# Variants of a minibinder against Kbp

The target is the bacterial potassium binding protein Kbp.

Target sequence: MSNKADFSGVSSSVDTTAQVVSQSSPNPAPAAARTHTVAKGDTLSAIAKQYLGKANDWPKIFEANRDVLKDPDKIQVGQVLKIPAANN

Starting binder sequence: SMVMAALAAMGPEAYNMSMQIADEFKGDPNMDEKARAYFRRIMGPNYEEFAPGIEYIIEMKKNQ

All structures and outcomes here are computed predictions, and none has been checked by experiment.

## G44H

In the starting binder, which is the first reference, loop residue Gly44 only grazes target Thr43. Predicted affinity falls with histidine, and the change is dropped. The variant has no reliable pose; the loop may need a backbone shape that glycine adopts more easily.

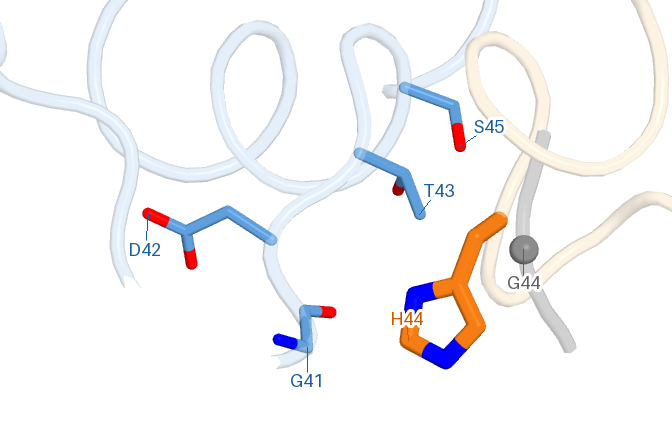
G44H overlaid on the reference pose, with the old residue gray, the new side chain orange, and target Gly41, Asp42, Thr43 and Ser45 blue. These views use one predicted model apiece and draw its polar contacts as dashes; the text goes by what most predictions agree on, which may be fewer bonds.

## E13H

Binder Glu13, in helix 2, makes marginal contact with target Pro59. Histidine brings a large fall in predicted affinity, so glutamate stays. No dependable complex emerges. So faint a contact does not explain the loss, though the negative charge may matter.

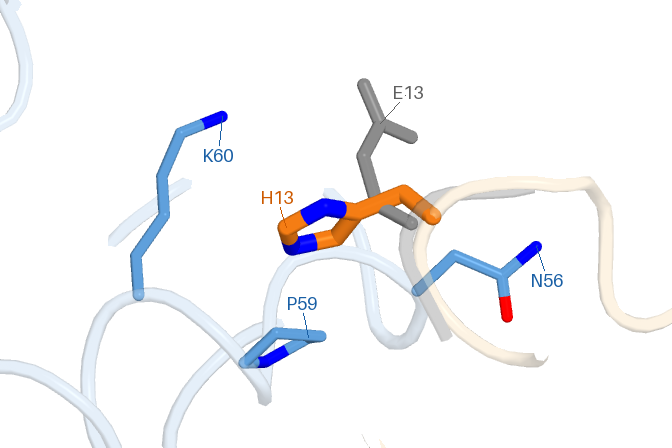
E13H overlaid on the reference pose near target Asn56, Pro59 and Lys60.

## R40T

Arg40, in binder helix 3, just brushes target Thr43. With threonine, predicted affinity falls steeply, and the reference stands. The binder's placement becomes uncertain, possibly because a β-branched residue supports the helix less well than arginine.

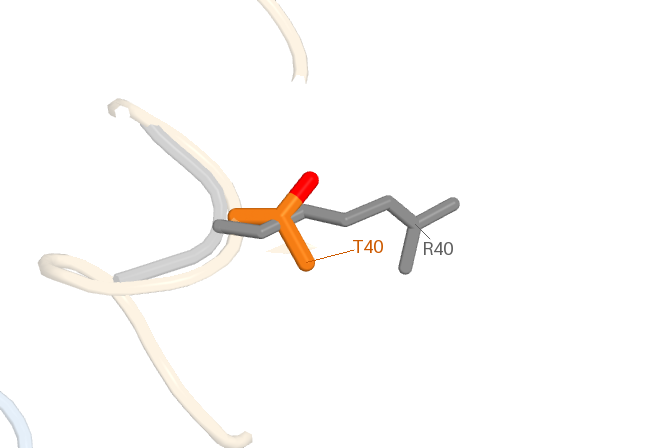
R40T overlaid on the reference pose, with no target residue near enough to draw.

## Y38K

Binder Tyr38, in helix 3, lies against target Phe62, Pro72 and Ile75 and hydrogen-bonds to the backbone of Leu69. Predicted affinity rises with lysine, and this variant becomes the reference.

Lys38 forms salt bridges with target Asp71 and Asp73 and rests against the latter. Other contacts shift too: binder Glu13 settles on target Pro59, binder Met17 reaches target Glu63, and binder Glu24 comes near the like charge of target Asp71. Binder Ile21 leaves target Trp58 and Phe62, while binder Ile42 stops packing against target Leu44. Pairing a positive charge with the acidic loop probably outweighs the lost hydrophobic contact.

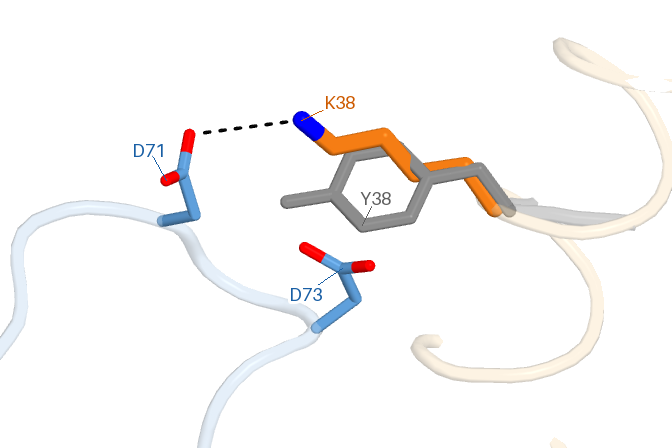
Y38K beside target Asp71 and Asp73, with the old binder overlaid on the new pose.

## A14M

Ala14, in binder helix 2, touches target Trp58 and Pro59. Methionine gives a rise in predicted affinity and joins Lys38 in the reference. Met14 lies against target Asn56 and Trp58, while binder Glu13 loses its packing with target Pro59, as does binder Met43 with target Trp58. The longer, flexible side chain likely covers this surface more fully than a methyl group.

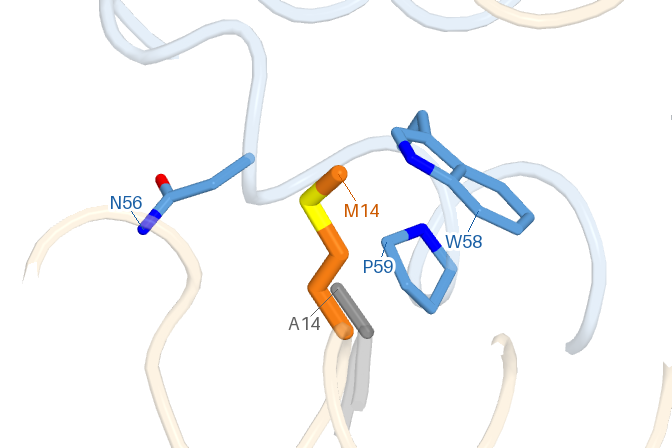
A14M with target Asn56, Trp58 and Pro59.

## G11S

Binder loop residue Gly11 makes glancing contact with target Asn56. Predicted affinity falls with serine, which is not kept. Ser11 hydrogen-bonds to the backbone of Asn56, but binder Met10 loses its own backbone bond to that residue. Binder Glu13 regains target Pro59, and binder Met17 loses target Glu63. The new bond appears to come at the expense of a better arrangement.

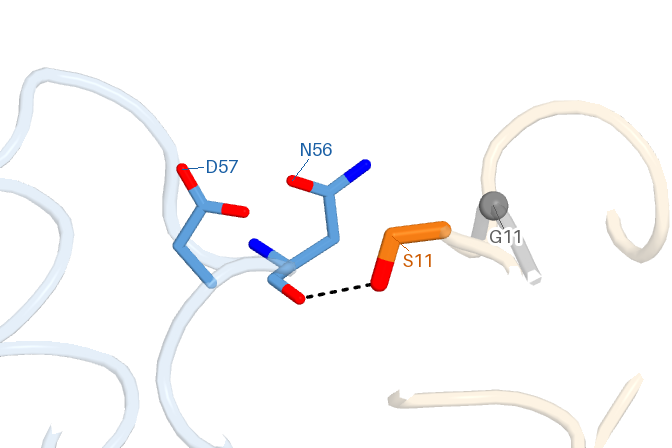
G11S with target Asn56 and Asp57.

## M43I

Met43, at the end of binder helix 3, rests on target Ser45 and makes a backbone hydrogen bond to it. Predicted affinity falls sharply for isoleucine, leaving the reference unchanged. The pose is unresolved; branching close to the backbone may disturb that bond.

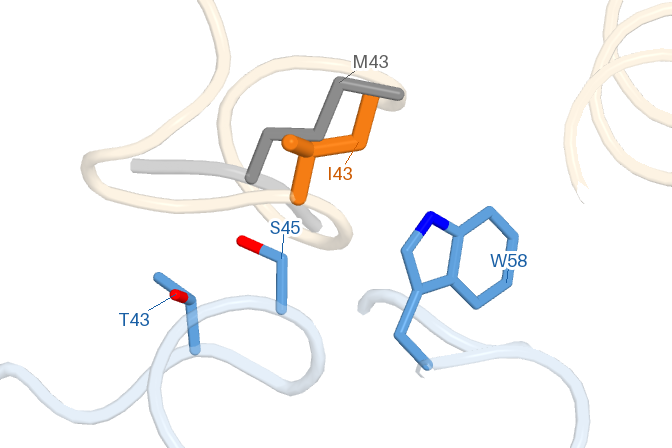
M43I overlaid on the reference pose near target Thr43, Ser45 and Trp58.

## R41K

In the reference, Arg41 of binder helix 3 forms a salt bridge with target Asp73. Lysine causes a large fall in predicted affinity and is set aside. No trustworthy pose results even though the charge is preserved, suggesting that arginine's reach or its broad guanidinium group matters.

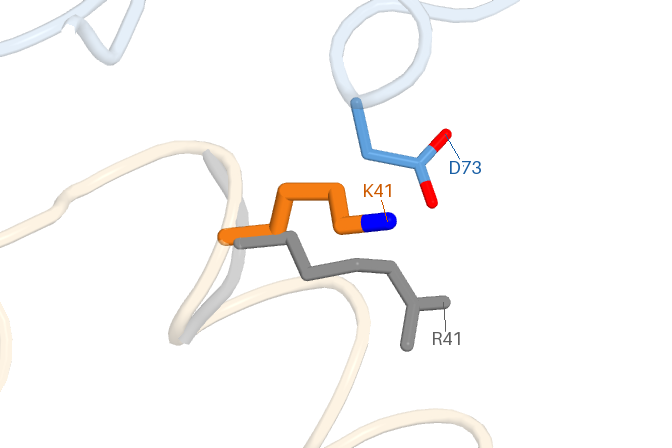
R41K overlaid on the reference pose beside target Asp73.

## M43Y

This change puts tyrosine in place of binder Met43, which meets target Ser45 through packing and a backbone hydrogen bond. Predicted affinity falls a long way, so methionine remains. The variant cannot be placed reliably. Together with the isoleucine result, this suggests a site suited to a slender, flexible chain.

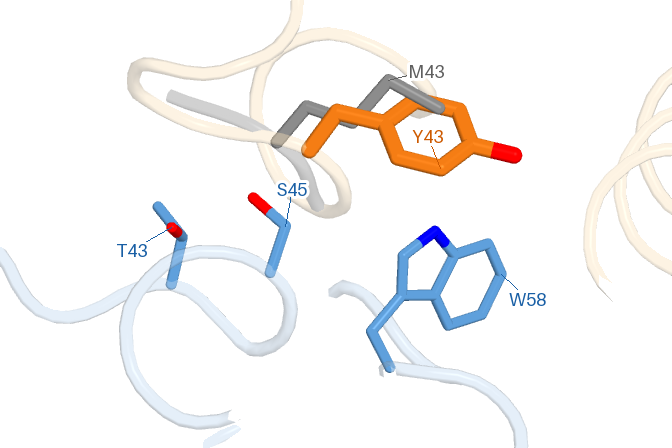
M43Y overlaid on the reference pose near target Thr43, Ser45 and Trp58.

## N46F

Asn46, in binder helix 4, hydrogen-bonds to target Ser45 and touches Ala55. With phenylalanine, predicted affinity falls heavily, and the change is discarded. There is no settled pose to inspect, but the ring cannot supply that hydrogen bond and may be too bulky.

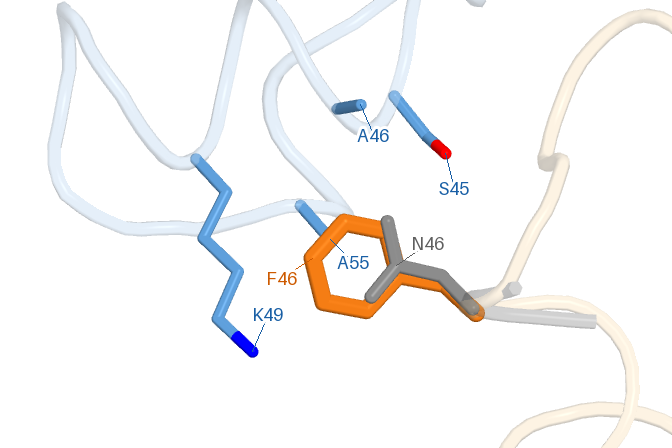
N46F overlaid on the reference pose near target Ser45, Ala46, Lys49 and Ala55.

## I42L

Binder Ile42, in helix 3, makes backbone-to-backbone hydrogen bonds with target Leu44 and Ser45 and nestles against Trp58, Pro72 and Asp73. Predicted affinity falls with leucine, so the reference holds. Leu42 keeps the packing partners but loses the hydrogen bonds. Isoleucine's shape may help align the two backbones.

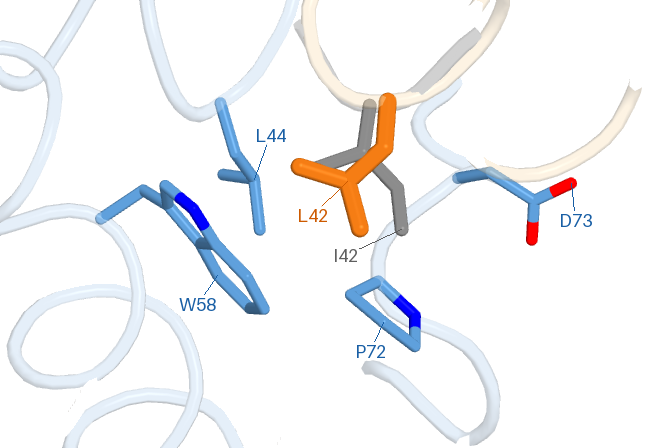
I42L with target Leu44, Trp58, Pro72 and Asp73.

## M17E

Met17, in binder helix 2, spreads across target Trp58, Pro59, Phe62 and Glu63. A steep fall in predicted affinity follows the change to glutamate, which is rejected. No clear binding mode remains. A carboxylate is probably costly to bury on this largely hydrophobic patch, especially beside target Glu63.

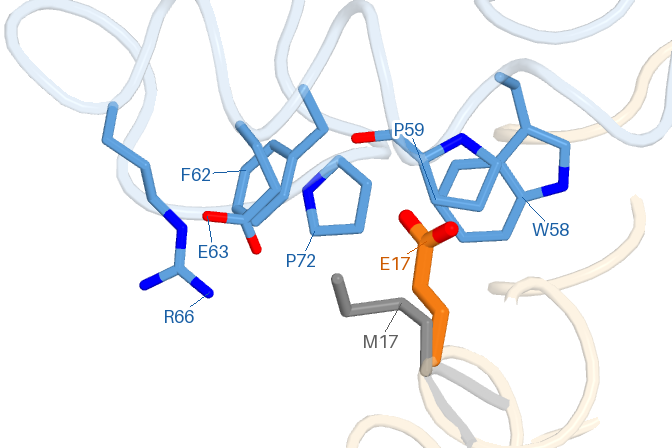
M17E overlaid on the reference pose near target Trp58, Pro59, Phe62 and Glu63.

## K38M

Binder Lys38 pairs with target Asp71 and Asp73. When methionine replaces it, predicted affinity falls sharply, and lysine is retained. The pose is uncertain. Methionine has a similar length but no charge, which points to the missing salt bridges as the likely cause.

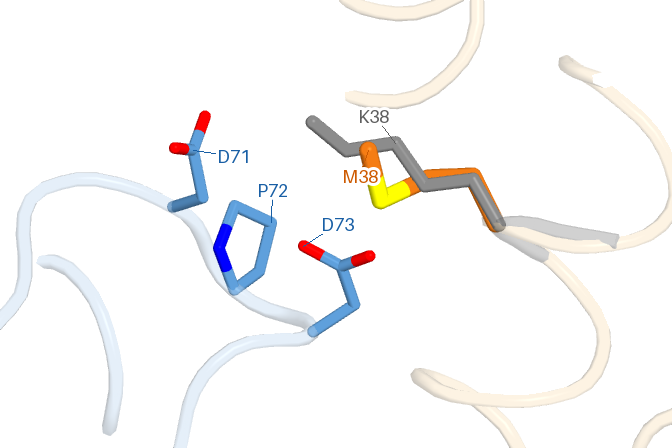
K38M overlaid on the reference pose near target Asp71, Pro72 and Asp73.

## I42S

Serine replaces binder Ile42, which contacts target Trp58, Pro72 and Asp73 and bonds to the backbone of Leu44 and Ser45. Predicted affinity falls far below that of the reference, which stays. No credible pose is found; a small polar side chain presumably leaves the space beside Trp58 and Pro72 unfilled.

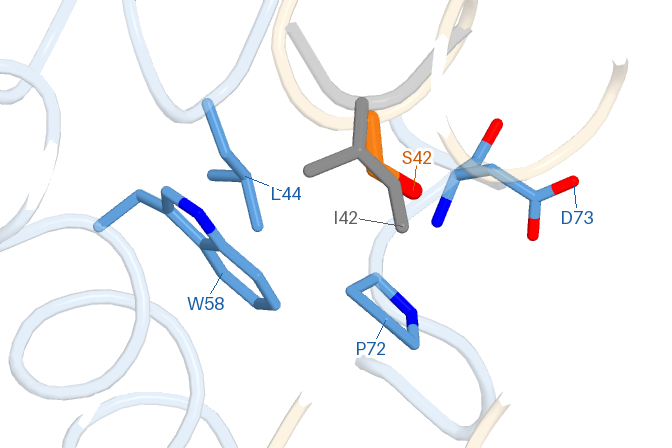
I42S overlaid on the reference pose near target Leu44, Trp58, Pro72 and Asp73.

## I42M

Binder Ile42, with the same packing and its backbone bonds to target Leu44 and Ser45, now becomes methionine. The fall in predicted affinity is large, and isoleucine is kept. Met42 still meets target Trp58, Pro72 and Asp73, but a backbone hydrogen bond to target Thr43 replaces the original bonds. Hydrophobicity alone seems insufficient, although the contacts do not explain why methionine fares worse than leucine.

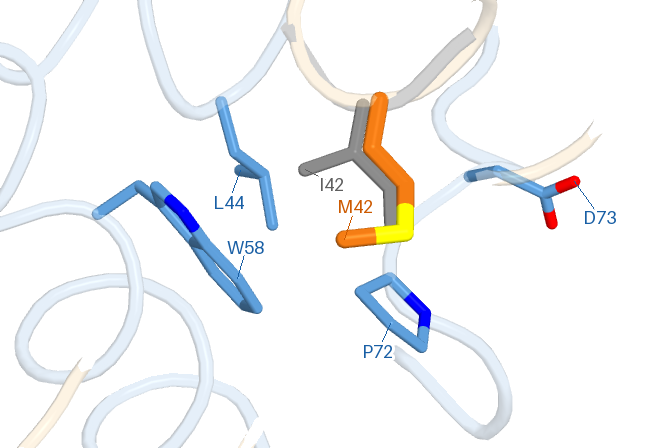
I42M with target Leu44, Trp58, Pro72 and Asp73.

## N46D

Aspartate replaces binder Asn46, which hydrogen-bonds to target Ser45 and touches Ala55. Predicted affinity rises, and the change is carried forward with Lys38 and Met14. Asp46 preserves both contacts, adds packing against Ser45 and forms a salt bridge with target Lys49. The gain likely comes from adding a complementary charge with almost no change in shape.

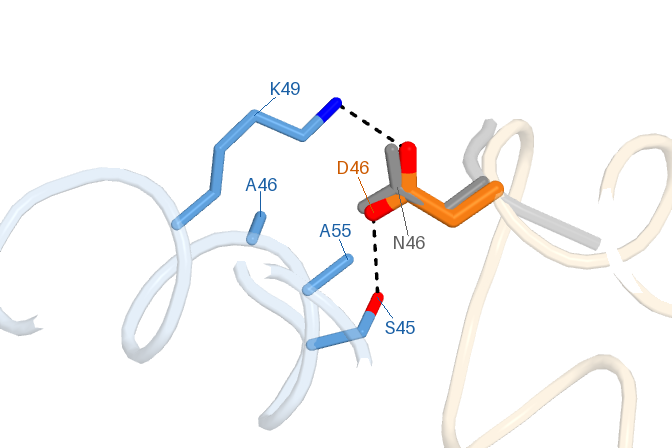
N46D with target Ser45, Ala46, Lys49 and Ala55.

## K38I

Binder Lys38, the salt-bridge partner of target Asp71 and Asp73, changes to isoleucine. Predicted affinity falls steeply, leaving the reference as it is. As with methionine, no reliable complex is predicted, consistent with this acidic loop favoring a positive charge.

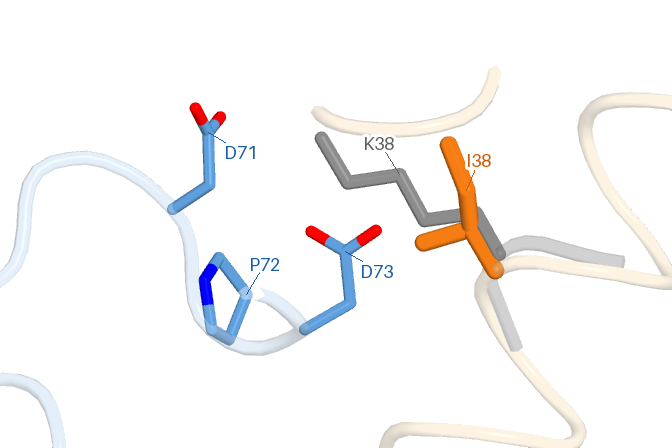
K38I overlaid on the reference pose near target Asp71, Pro72 and Asp73.

## F50W

Phe50, in binder helix 4, sits against target Ala55 and Asn56. Tryptophan produces a large fall in predicted affinity and is not adopted. Trp50 retains Asn56 but loses Ala55. Binder Met43 regains target Trp58, while binder Glu13 loses a salt bridge with target Lys60. The larger ring may nudge the binder out of its preferred position.

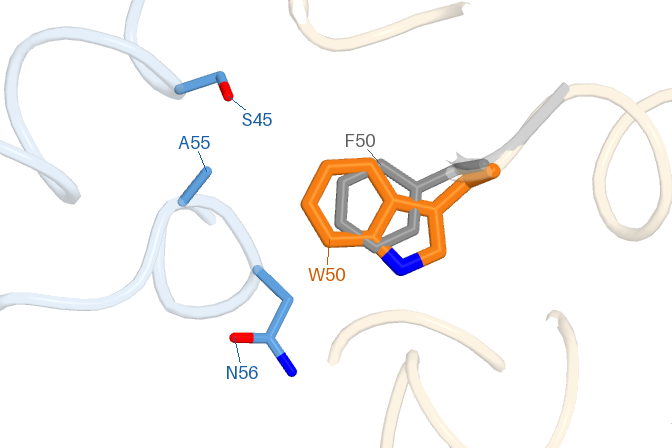
F50W with target Ser45, Ala55 and Asn56.

## Y38K+A14M+N46D

The best design overall carries Y38K+A14M+N46D. Its predicted affinity is far above that of the starting binder, and its interface is modelled with confidence.

Final binder sequence: SMVMAALAAMGPEMYNMSMQIADEFKGDPNMDEKARAKFRRIMGPDYEEFAPGIEYIIEMKKNQ

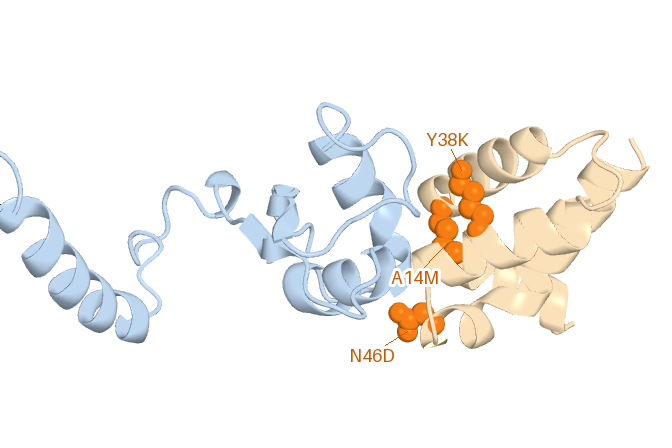
The whole final complex, with the target pale blue, the binder pale orange and the side chains that differ from the start as orange spheres.

## What the predictions favor against Kbp

The predictions favor hydrophobic contact around target Trp58, supplied by binder Met14, Met17 and Ile42. Position 42 prefers isoleucine, the only residue tried there that is modelled with backbone bonds to target Leu44 and Ser45. Binder Met43 also engages target Ser45, while binder Ala9 and Met10 make backbone hydrogen bonds to target Asn56. Phenylalanine at binder position 50 suits target Ala55 and Asn56 better than tryptophan.

Around this center, complementary charges are favored: binder Lys38 for target Asp71 and Asp73, binder Asp46 for target Lys49, and binder Glu13 for target Lys60.

In the binder, the predictions argue against uncharged residues at 38, an acidic one at 17, β-branched or aromatic ones at 43, and a bulky ring at 46. They also favor keeping Gly11, Gly44, Arg40 and Arg41. These are not among the final design's main contacts, yet predicted affinity falls with the one replacement tried at each.